# Nanobody changes at a glutaredoxin interface

The target is a glutaredoxin domain-containing protein from Caryophyllales.

Target sequence: MDTLRPLVDEKPVVIFSRNNSDPVSHSMKQLFTSYGANPVVYELNQLPNRQEVENALDQVAVQTPSVPAIFIGGNFIGGANDVIGLQVRGELVQKLIDARAIWFWNRNQ

Starting nanobody, numbered sequentially along the chain: QVQLVESGGGVVQPGRSLRLSCAASGFISNTGSMGWYRQAPGKQRELVASILIAANLTNYADSVKGRFTISRDNSKNTMYLQMNSLKPEDTAVYYCAKGGYEGGERYEYWGQGTQVTVSS

Structure prediction before any mutation:
């Protein structure tokens, strides 16, 4: 996590992908964008410390594949299936609100 | 560049209905959230209803649940508020708003408001 911390704290939604051709990572970016979030995507191919980041992701993502790896509010969510699971359970929007990733007006405004 | 323009306000008797529209001038995305706020004389502005556009999730103030319905026309980038069974306490200026992210920046647009008056 020490290697990941500066990357996952930069934006409310962070996606690690292997490369820019990955259709699953693209689909996740589009999903978050459709909710009004602005995800940052780190392509492992382009990182100067790729091996350190991959090792850190392998430690966090006990399930395979380790990418795409998605973080919301600095917390590891998992891969695409884990995000879809949150969506189906009706939990994804609240996580995005709590991370200040999207604007959803409520009475506290 | 972007302006939200409310329409459909007016003076009506209690128990009647009005439908408010919120149209955008210029380009806005079909992402993010939209909502209706109201402000009565001498009161703070309060949320009436909101919609998270892509998820089609709605939220309502308790005072309007069952009487008001927020909706959106996906083809026209227009938001509506159907107000049924209007009461004198619904009298206020109604504002539409839109928020989200664009180009990495959080944004928030507001309309100028439309007056709704419910009185005998």
């Amino acid at each position: 996590m020490d290697t990941l911390r500066p990357l996952v704290d930069e934006k409310p939604v962070v996606i690690f992908s292997r490369n820019n051709s990955d259709p699953v990572s693209h689909s996740m970016k589009q999903l978050f964008t459709s909710y009004g979030a602005n995800p940052v995507v780190y392509e492992l191919n382009q990182l100067p410390n790729r091996q350190e980041v991959e090792n850190a992701l392998d430690q966090v993502a006990v399930q395979t594949p380790s990418v795409p790896a998605i973080f919301i509010g600095g917390n590891f969510i998992g891969g695409a299936n884990d995000v879809i699971g949150l969506q189906v359970r009706g939990e994804l929007v609240q996580k995005l609100i709590d991370a200040r990733a999207i604007w959803f007006w409520n009475r506290n405004q | 560049q972007v302006q939200l323009v409310e329409s459909g306000g007016g003076v009506v008797q209690p128990g009647r209905s009005l439908r408010l529209s919120c149209a955008a001038s210029g380009f806005i995305s079909n992402t993010g959230s939209m909502g209706w706020y109201r402000q009565a004389p001498g009161k703070q502005r309060e949320l009436v209803a909101s919609i998270l556009i892509a998820a089609n999730l709605t939220n309502y103030a308790d005072s309007v649940k069952g009487r008001f319905t927020i909706s959106r026309d996906n083809s026209k980038n227009t938001m509506y508020l159907q107000m049924n069974s209007l009461k004198p306490e619904d009298t206020a200026v109604y504002y539409c708003a839109k928020g989200g992210y664009e180009g990495g920046e959080r944004y928030e647009y507001w309309g100028q408001g439309t007056q709704v008056t419910v009185s005998s």

All structures and binding effects here are computed, and experiments would be needed to confirm them.

## Around the target's Trp103, Phe104 and Trp105

Step 1. The binder's Ala97, in CDR3, rests against target Trp105. Would A97F be expected to raise or lower binding relative to the parent, the best design so far?

Result: Lower it, most likely. No reliable pose emerges, but a phenyl ring may be too large for the space a methyl group fills. The starting design remains the parent.

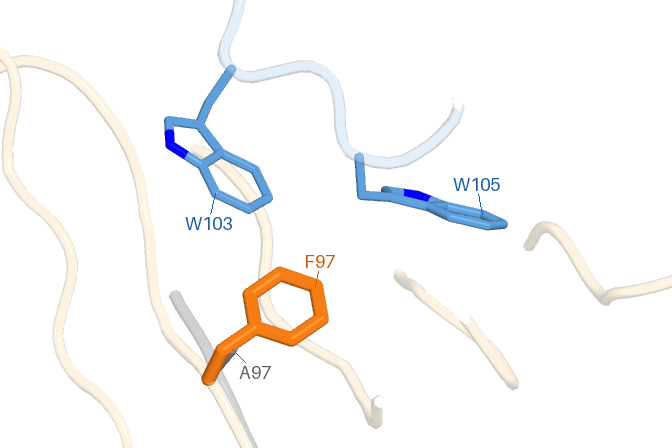
A97F beside target Trp103 and Trp105, with the old side chain gray, the new one orange and target residues blue. Each close-up shows one of several predicted models, with close polar atoms joined by dashes; the discussion ignores those that don't recur across predictions.

Step 2. The binder's Asn59, in CDR2, contacts target Phe104, while its CDR3 Glu108 grazes Trp103 and Trp105. How do N59S and E108M alter predicted binding?

Result: They leave it about as is, and neither is kept. Ser59 retains Phe104 and hydrogen-bonds to target Asn106, while Met108 lies against both tryptophans. Losses at Trp105 may offset these gains: binder Ser33 loses contact with it, and Tyr37 and Ser50 lose their hydrogen bonds.

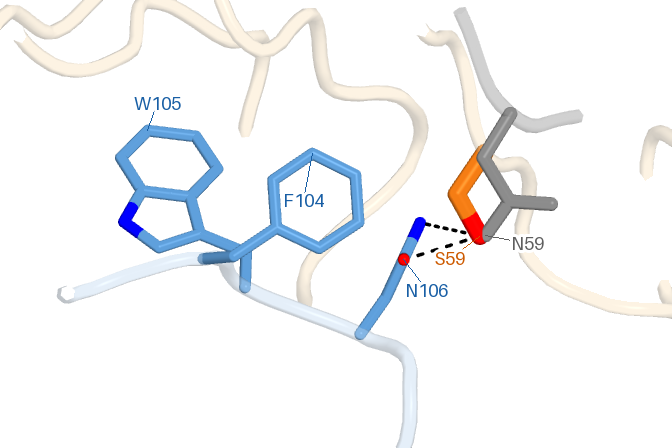
N59S with target Phe104, Trp105 and Asn106.

Step 3. In CDR2, Ala54 touches target Ser34 and Asn59 touches target Phe104. Is predicted binding worse or better with A54Q and N59I?

Result: Neither; it is about unchanged, and the parent stays. The pose is too uncertain for contacts to explain why.

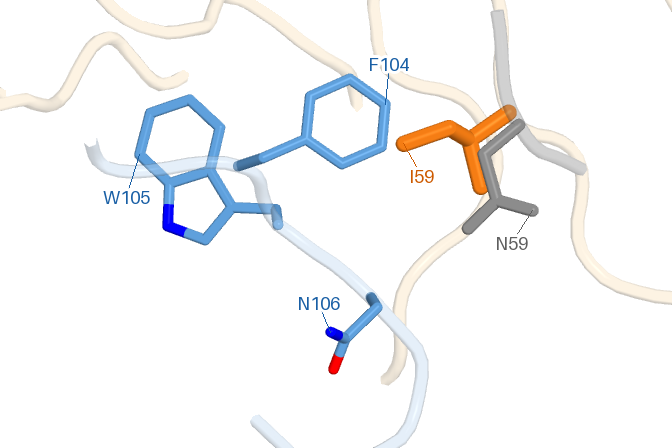
N59I laid onto the parent's pose, near target Phe104, Trp105 and Asn106.

Step 4. Arg106 in CDR3 lies against target Trp103. Would R106Y be expected to raise or lower binding?

Result: Lower it, most likely, so arginine stays. The variant cannot be placed reliably. A flexible, positively charged side chain may suit the neighboring indole better than a rigid ring does.

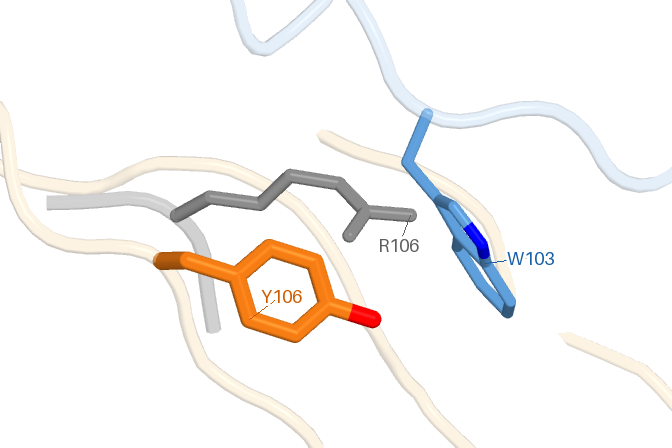
R106Y beside target Trp103.

Step 5. Ser33 in CDR1 hydrogen-bonds to the backbone of target Trp103 and touches Phe104 and Trp105. How does S33R affect modelled binding?

Result: It erodes it, and the change is dropped. With no dependable pose, one can only infer that arginine is too long to replace a small hydroxyl so near the target's backbone.

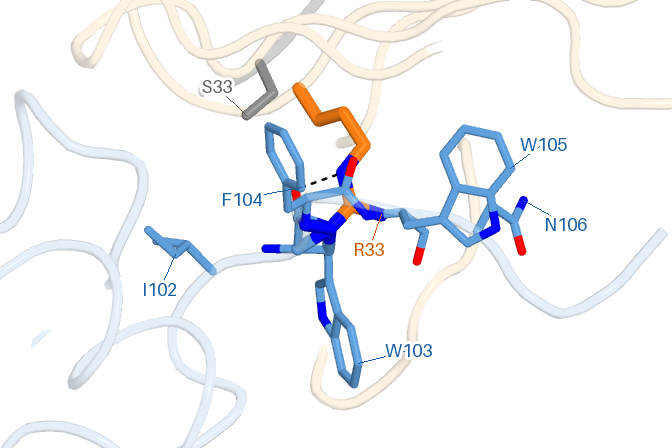
S33R with the target stretch from Ile102 to Asn106.

## The CDR3 loop

Step 6. The binder's Tyr107 has no lasting target contact, and its Glu108 only brushes target Trp103 and Trp105. Is predicted binding worse or better with Y107V and E108L?

Result: Better, and this design becomes the parent. The Val107 backbone hydrogen-bonds to Trp103, and Leu108 meets both tryptophans. Binder Gly32 gains a backbone-to-backbone hydrogen bond with target Ser34, and binder Asn59 reaches Asn106, though Ser33 loses Trp105. The new backbone bonds may help, but this step cannot separate the two changes.

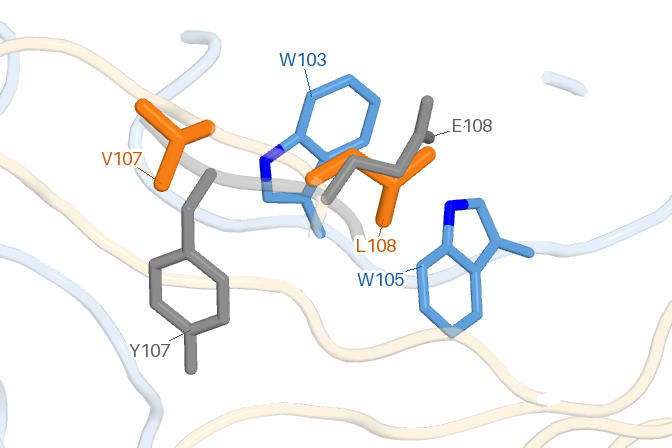
Y107V and E108L with target Trp103 and Trp105.

Step 7. The binder's Gly99 skims target Trp103 and Trp105. Its Arg106 now touches target Trp103 and Arg100, hydrogen-bonding to the latter's backbone despite their like charges. Would G99Y with R106V be expected to raise or lower binding?

Result: Lower it sharply, most likely, and neither is kept. No trustworthy pose is found. Tyrosine may crowd the loop, valine cannot make a side-chain hydrogen bond, and either could be responsible.

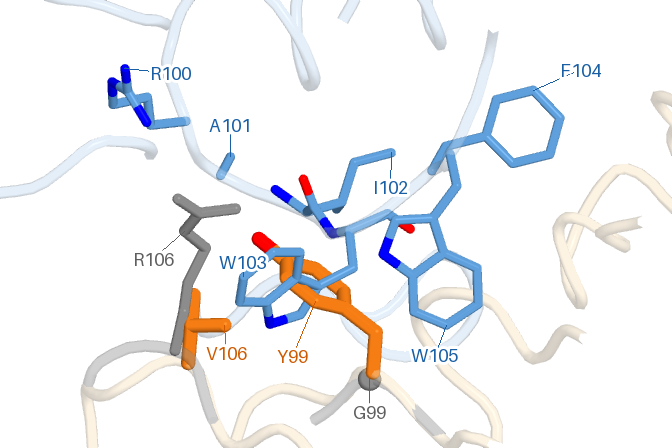
G99Y and R106V laid onto the parent's pose, beside target Arg100 through Trp105.

Step 8. The binder's Tyr101 lies along target Gly36, Ala37 and Asn38 and hydrogen-bonds to the backbone of target Ala101. How does Y101Q alter predicted binding?

Result: It boosts it greatly, giving a new parent. Gln101 itself makes no stable contact, but the pose shifts, bringing binder Ser33 and framework Tyr37 against target Trp103. Binder Ser50 and Asn59 lose their hydrogen bonds to the Trp105 backbone, and Asn59 leaves Asn106. Removing the ring may free the nanobody to settle better around Trp103.

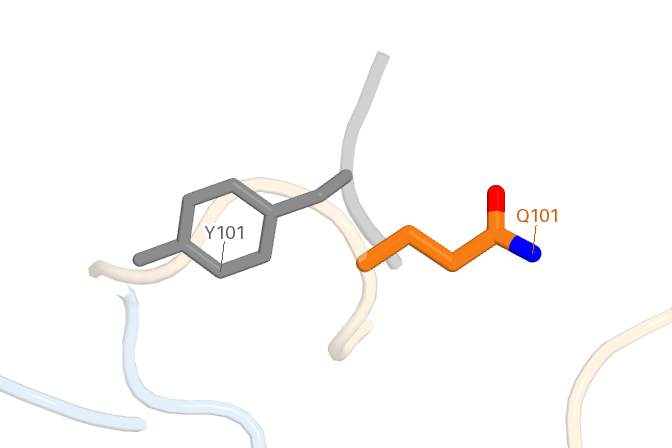
Y101Q with the old binder laid onto the new pose and no target residue close enough to draw.

Step 9. The binder's Val107 now sits against target Trp103. Is modelled binding worse or better with V107M?

Result: Worse, so valine stays. Met107 still touches Trp103, but binder Tyr37 no longer lies against it. The longer side chain may disturb how the indole is seated.

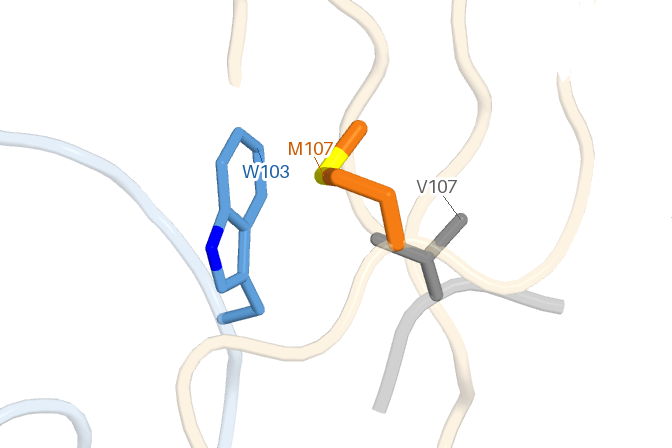
V107M beside target Trp103.

## Across the three CDRs

Step 10. In CDR2, Ser50 hydrogen-bonds to the backbone of target Phe104 and contacts both Phe104 and Trp105, while Thr58 hardly reaches Phe104. Would S50F with T58I be expected to raise or lower binding?

Result: Lower it greatly, most likely, and both are discarded. The pose is unresolved. Trading a bonded hydroxyl for a bulky ring is a plausible cause, though T58I may contribute.

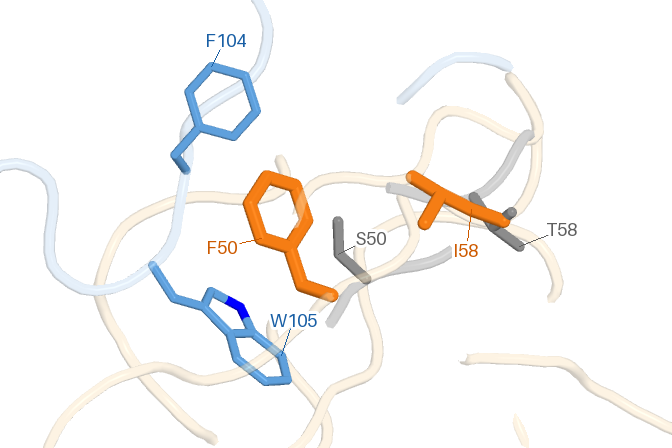
S50F and T58I with target Phe104 and Trp105.

Step 11. The binder's Val107 contacts only target Trp103. How does V107W affect predicted binding?

Result: It erodes it severely, and the parent stands. Trp107 keeps the contact and binder Glu105 also reaches Trp103, but Ser33 and Tyr37 stop packing against it. As with methionine, extra bulk seems to draw Trp103 away from its other partners.

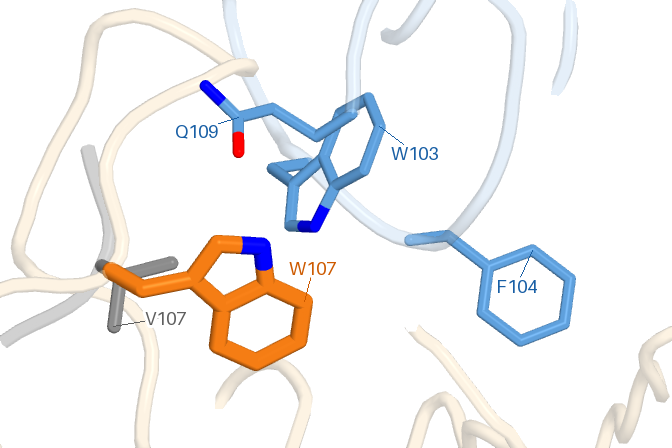
V107W with target Trp103, Phe104 and Gln109.

Step 12. The binder's Ser33 hydrogen-bonds to the backbone of target Trp103 and nestles against Trp103 and Phe104. Is predicted binding worse or better with S33K?

Result: Far worse, so serine stays. There is no reliable pose, but lysine echoes arginine, suggesting that a long cationic side chain does not fit here.

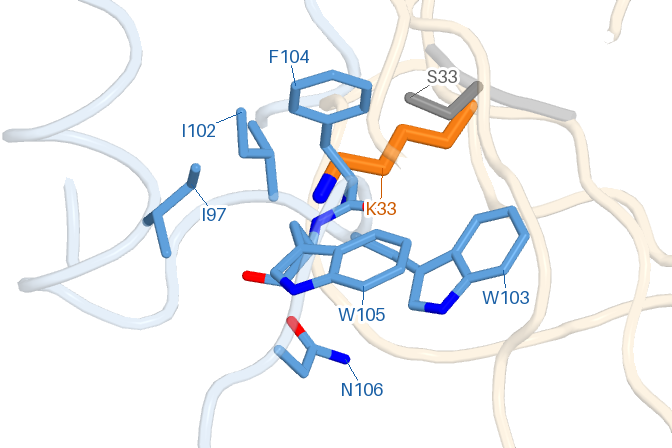
S33K laid onto the parent's pose, near target Ile97 and Ile102 through Asn106.

Step 13. Gly32 in CDR1 shares a backbone hydrogen bond with target Ser34, and Arg106 in CDR3 now only grazes Trp103. Would G32L with R106L be expected to raise or lower binding?

Result: Lower it steeply, most likely, and neither is kept. The nanobody takes a different pose, with Leu32 against target Ala80 and Asn81, and Leu106 against target Asp22 and Val24. Losing glycine may disfavor the backbone shape that pairs with Ser34, but neither change is tested alone.

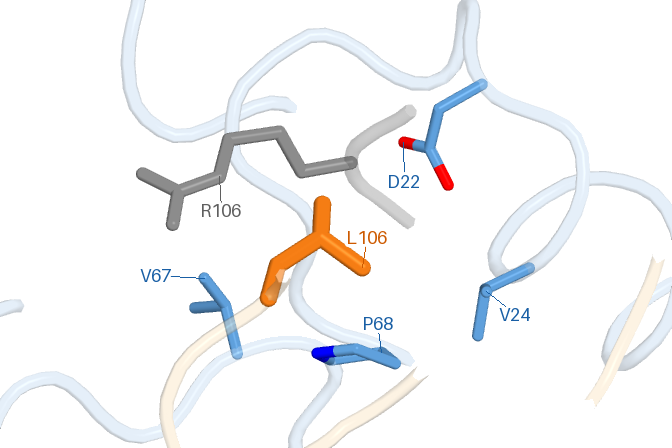
R106L with the old binder laid onto the new pose, near target Asp22, Val24, Val67 and Pro68.

Step 14. Leu108 in CDR3 has no persistent target contact in the parent. How does L108E, which restores the starting residue, alter modelled binding?

Result: It boosts it, and this design becomes the parent. Glu108 makes no steady contact either, but binder Gly104 gains a backbone-to-backbone hydrogen bond with target Gly36. The effect appears indirect: glutamate may suit an exposed position and favor a useful loop shape.

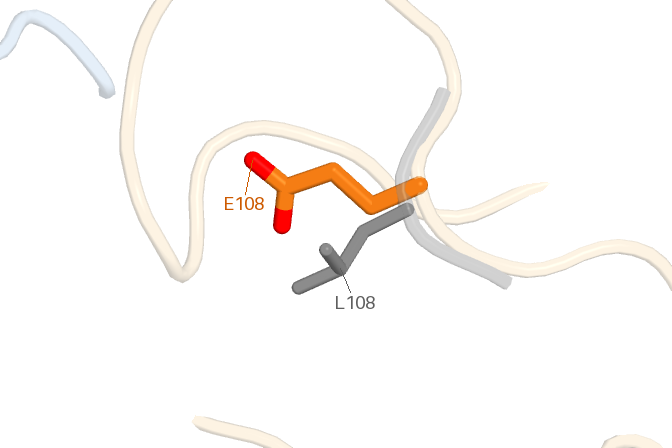
L108E, with no target residue close enough to draw.

Step 15. The binder's Asn59 contacts target Phe104 and Trp105, and its Ala97 now touches Trp103. Is predicted binding worse or better with N59Y and A97Y?

Result: Far worse, and both are dropped. No convincing pose emerges. Crowding at position 97 would agree with A97F, although Tyr59 could also interfere.

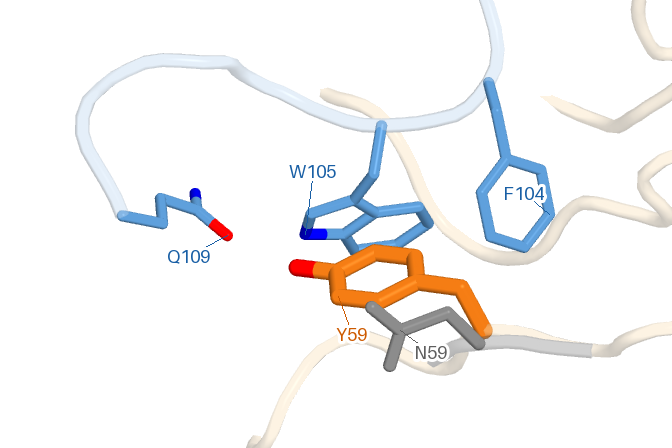
N59Y laid onto the parent's pose, near target Phe104, Trp105 and Gln109.

Step 16. In CDR2, Ile51 lightly brushes target Phe104, and Ala55 rests on Tyr35 in a target helix. Would I51P with A55L be expected to raise or lower binding?

Result: Lower it greatly, most likely, so the parent stays. The pose is uncertain. Proline may distort the strand leading into CDR2, or leucine may crowd Tyr35.

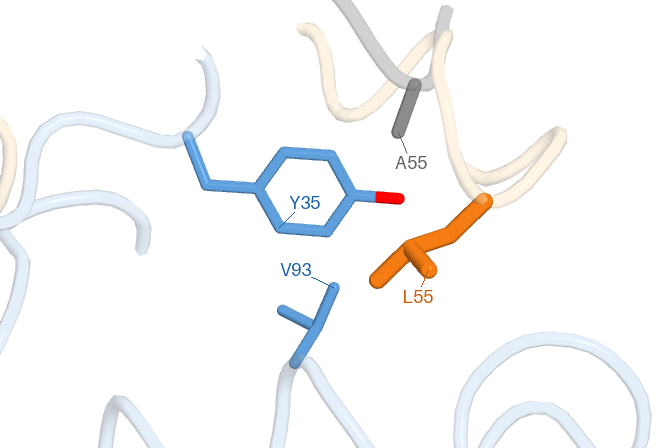
A55L laid onto the parent's pose, beside target Tyr35 and Val93.

Step 17. Met34 in CDR1 makes only marginal contact with target Trp103. How does M34T affect predicted binding?

Result: It leaves it about as is, and the change is not kept. Thr34 is just as peripheral, which may explain why little happens.

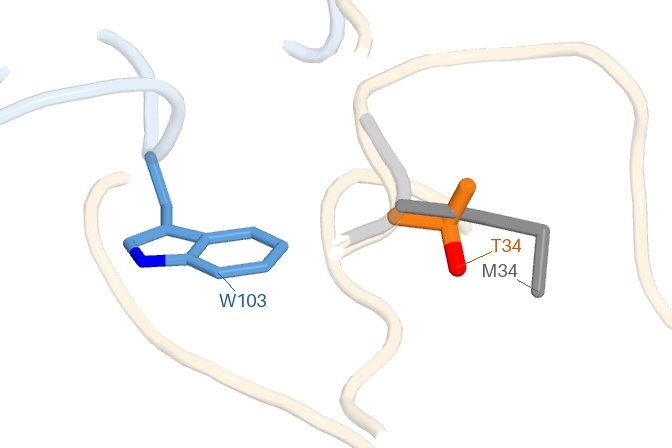
M34T beside target Trp103.

## The whole interface

The best design carries Y101Q and Y107V and is predicted to bind far better than the starting nanobody, with a confidently modelled interface.

Its sequence: QVQLVESGGGVVQPGRSLRLSCAASGFISNTGSMGWYRQAPGKQRELVASILIAANLTNYADSVKGRFTISRDNSKNTMYLQMNSLKPEDTAVYYCAKGGQEGGERVEYWGQGTQVTVSS

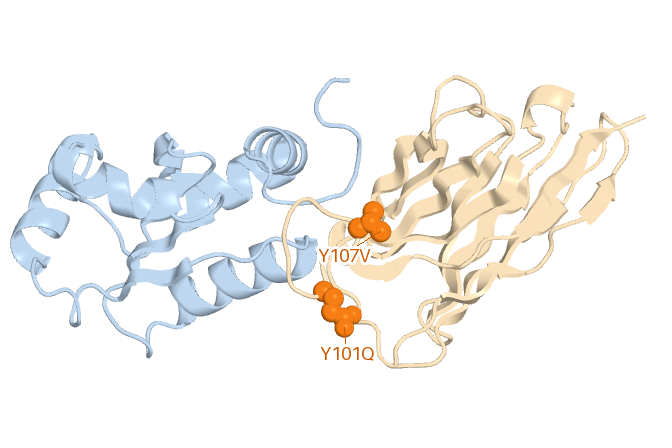
The whole complex, with the target pale blue, the binder pale orange and side chains that differ from the start as orange spheres.

The predictions favor a binder that makes room for the target's aromatic loop of Trp103, Phe104 and Trp105. Binder Ser33 and Ser50 offer small hydrogen-bonding side chains to its backbone. Tyr37, small Ala97 and compact Val107 surround Trp103, while Leu47 and Asn59 meet Trp105.

Beside that loop, the models favor aliphatic CDR2 residues: Leu52 and Leu57 against target Val93 and Phe104, and Ala54 and Ala55 against target Tyr35. Binder Gly32 pairs its backbone with target Ser34, and Gly104 does so with target Gly36 and Trp103. The binder's acidic Glu105 forms a salt bridge with target Arg107.

Away from direct contact, the predictions prefer glutamine to tyrosine at binder position 101 and, in the resulting pose, glutamate to leucine at 108. They disfavor long cationic residues at 33, an aromatic ring at 97, methionine or tryptophan at 107, and tyrosine at 106. Bulk at 32, 50, 55 or 99 and proline at 51 are also suspect, though that evidence comes only from paired changes.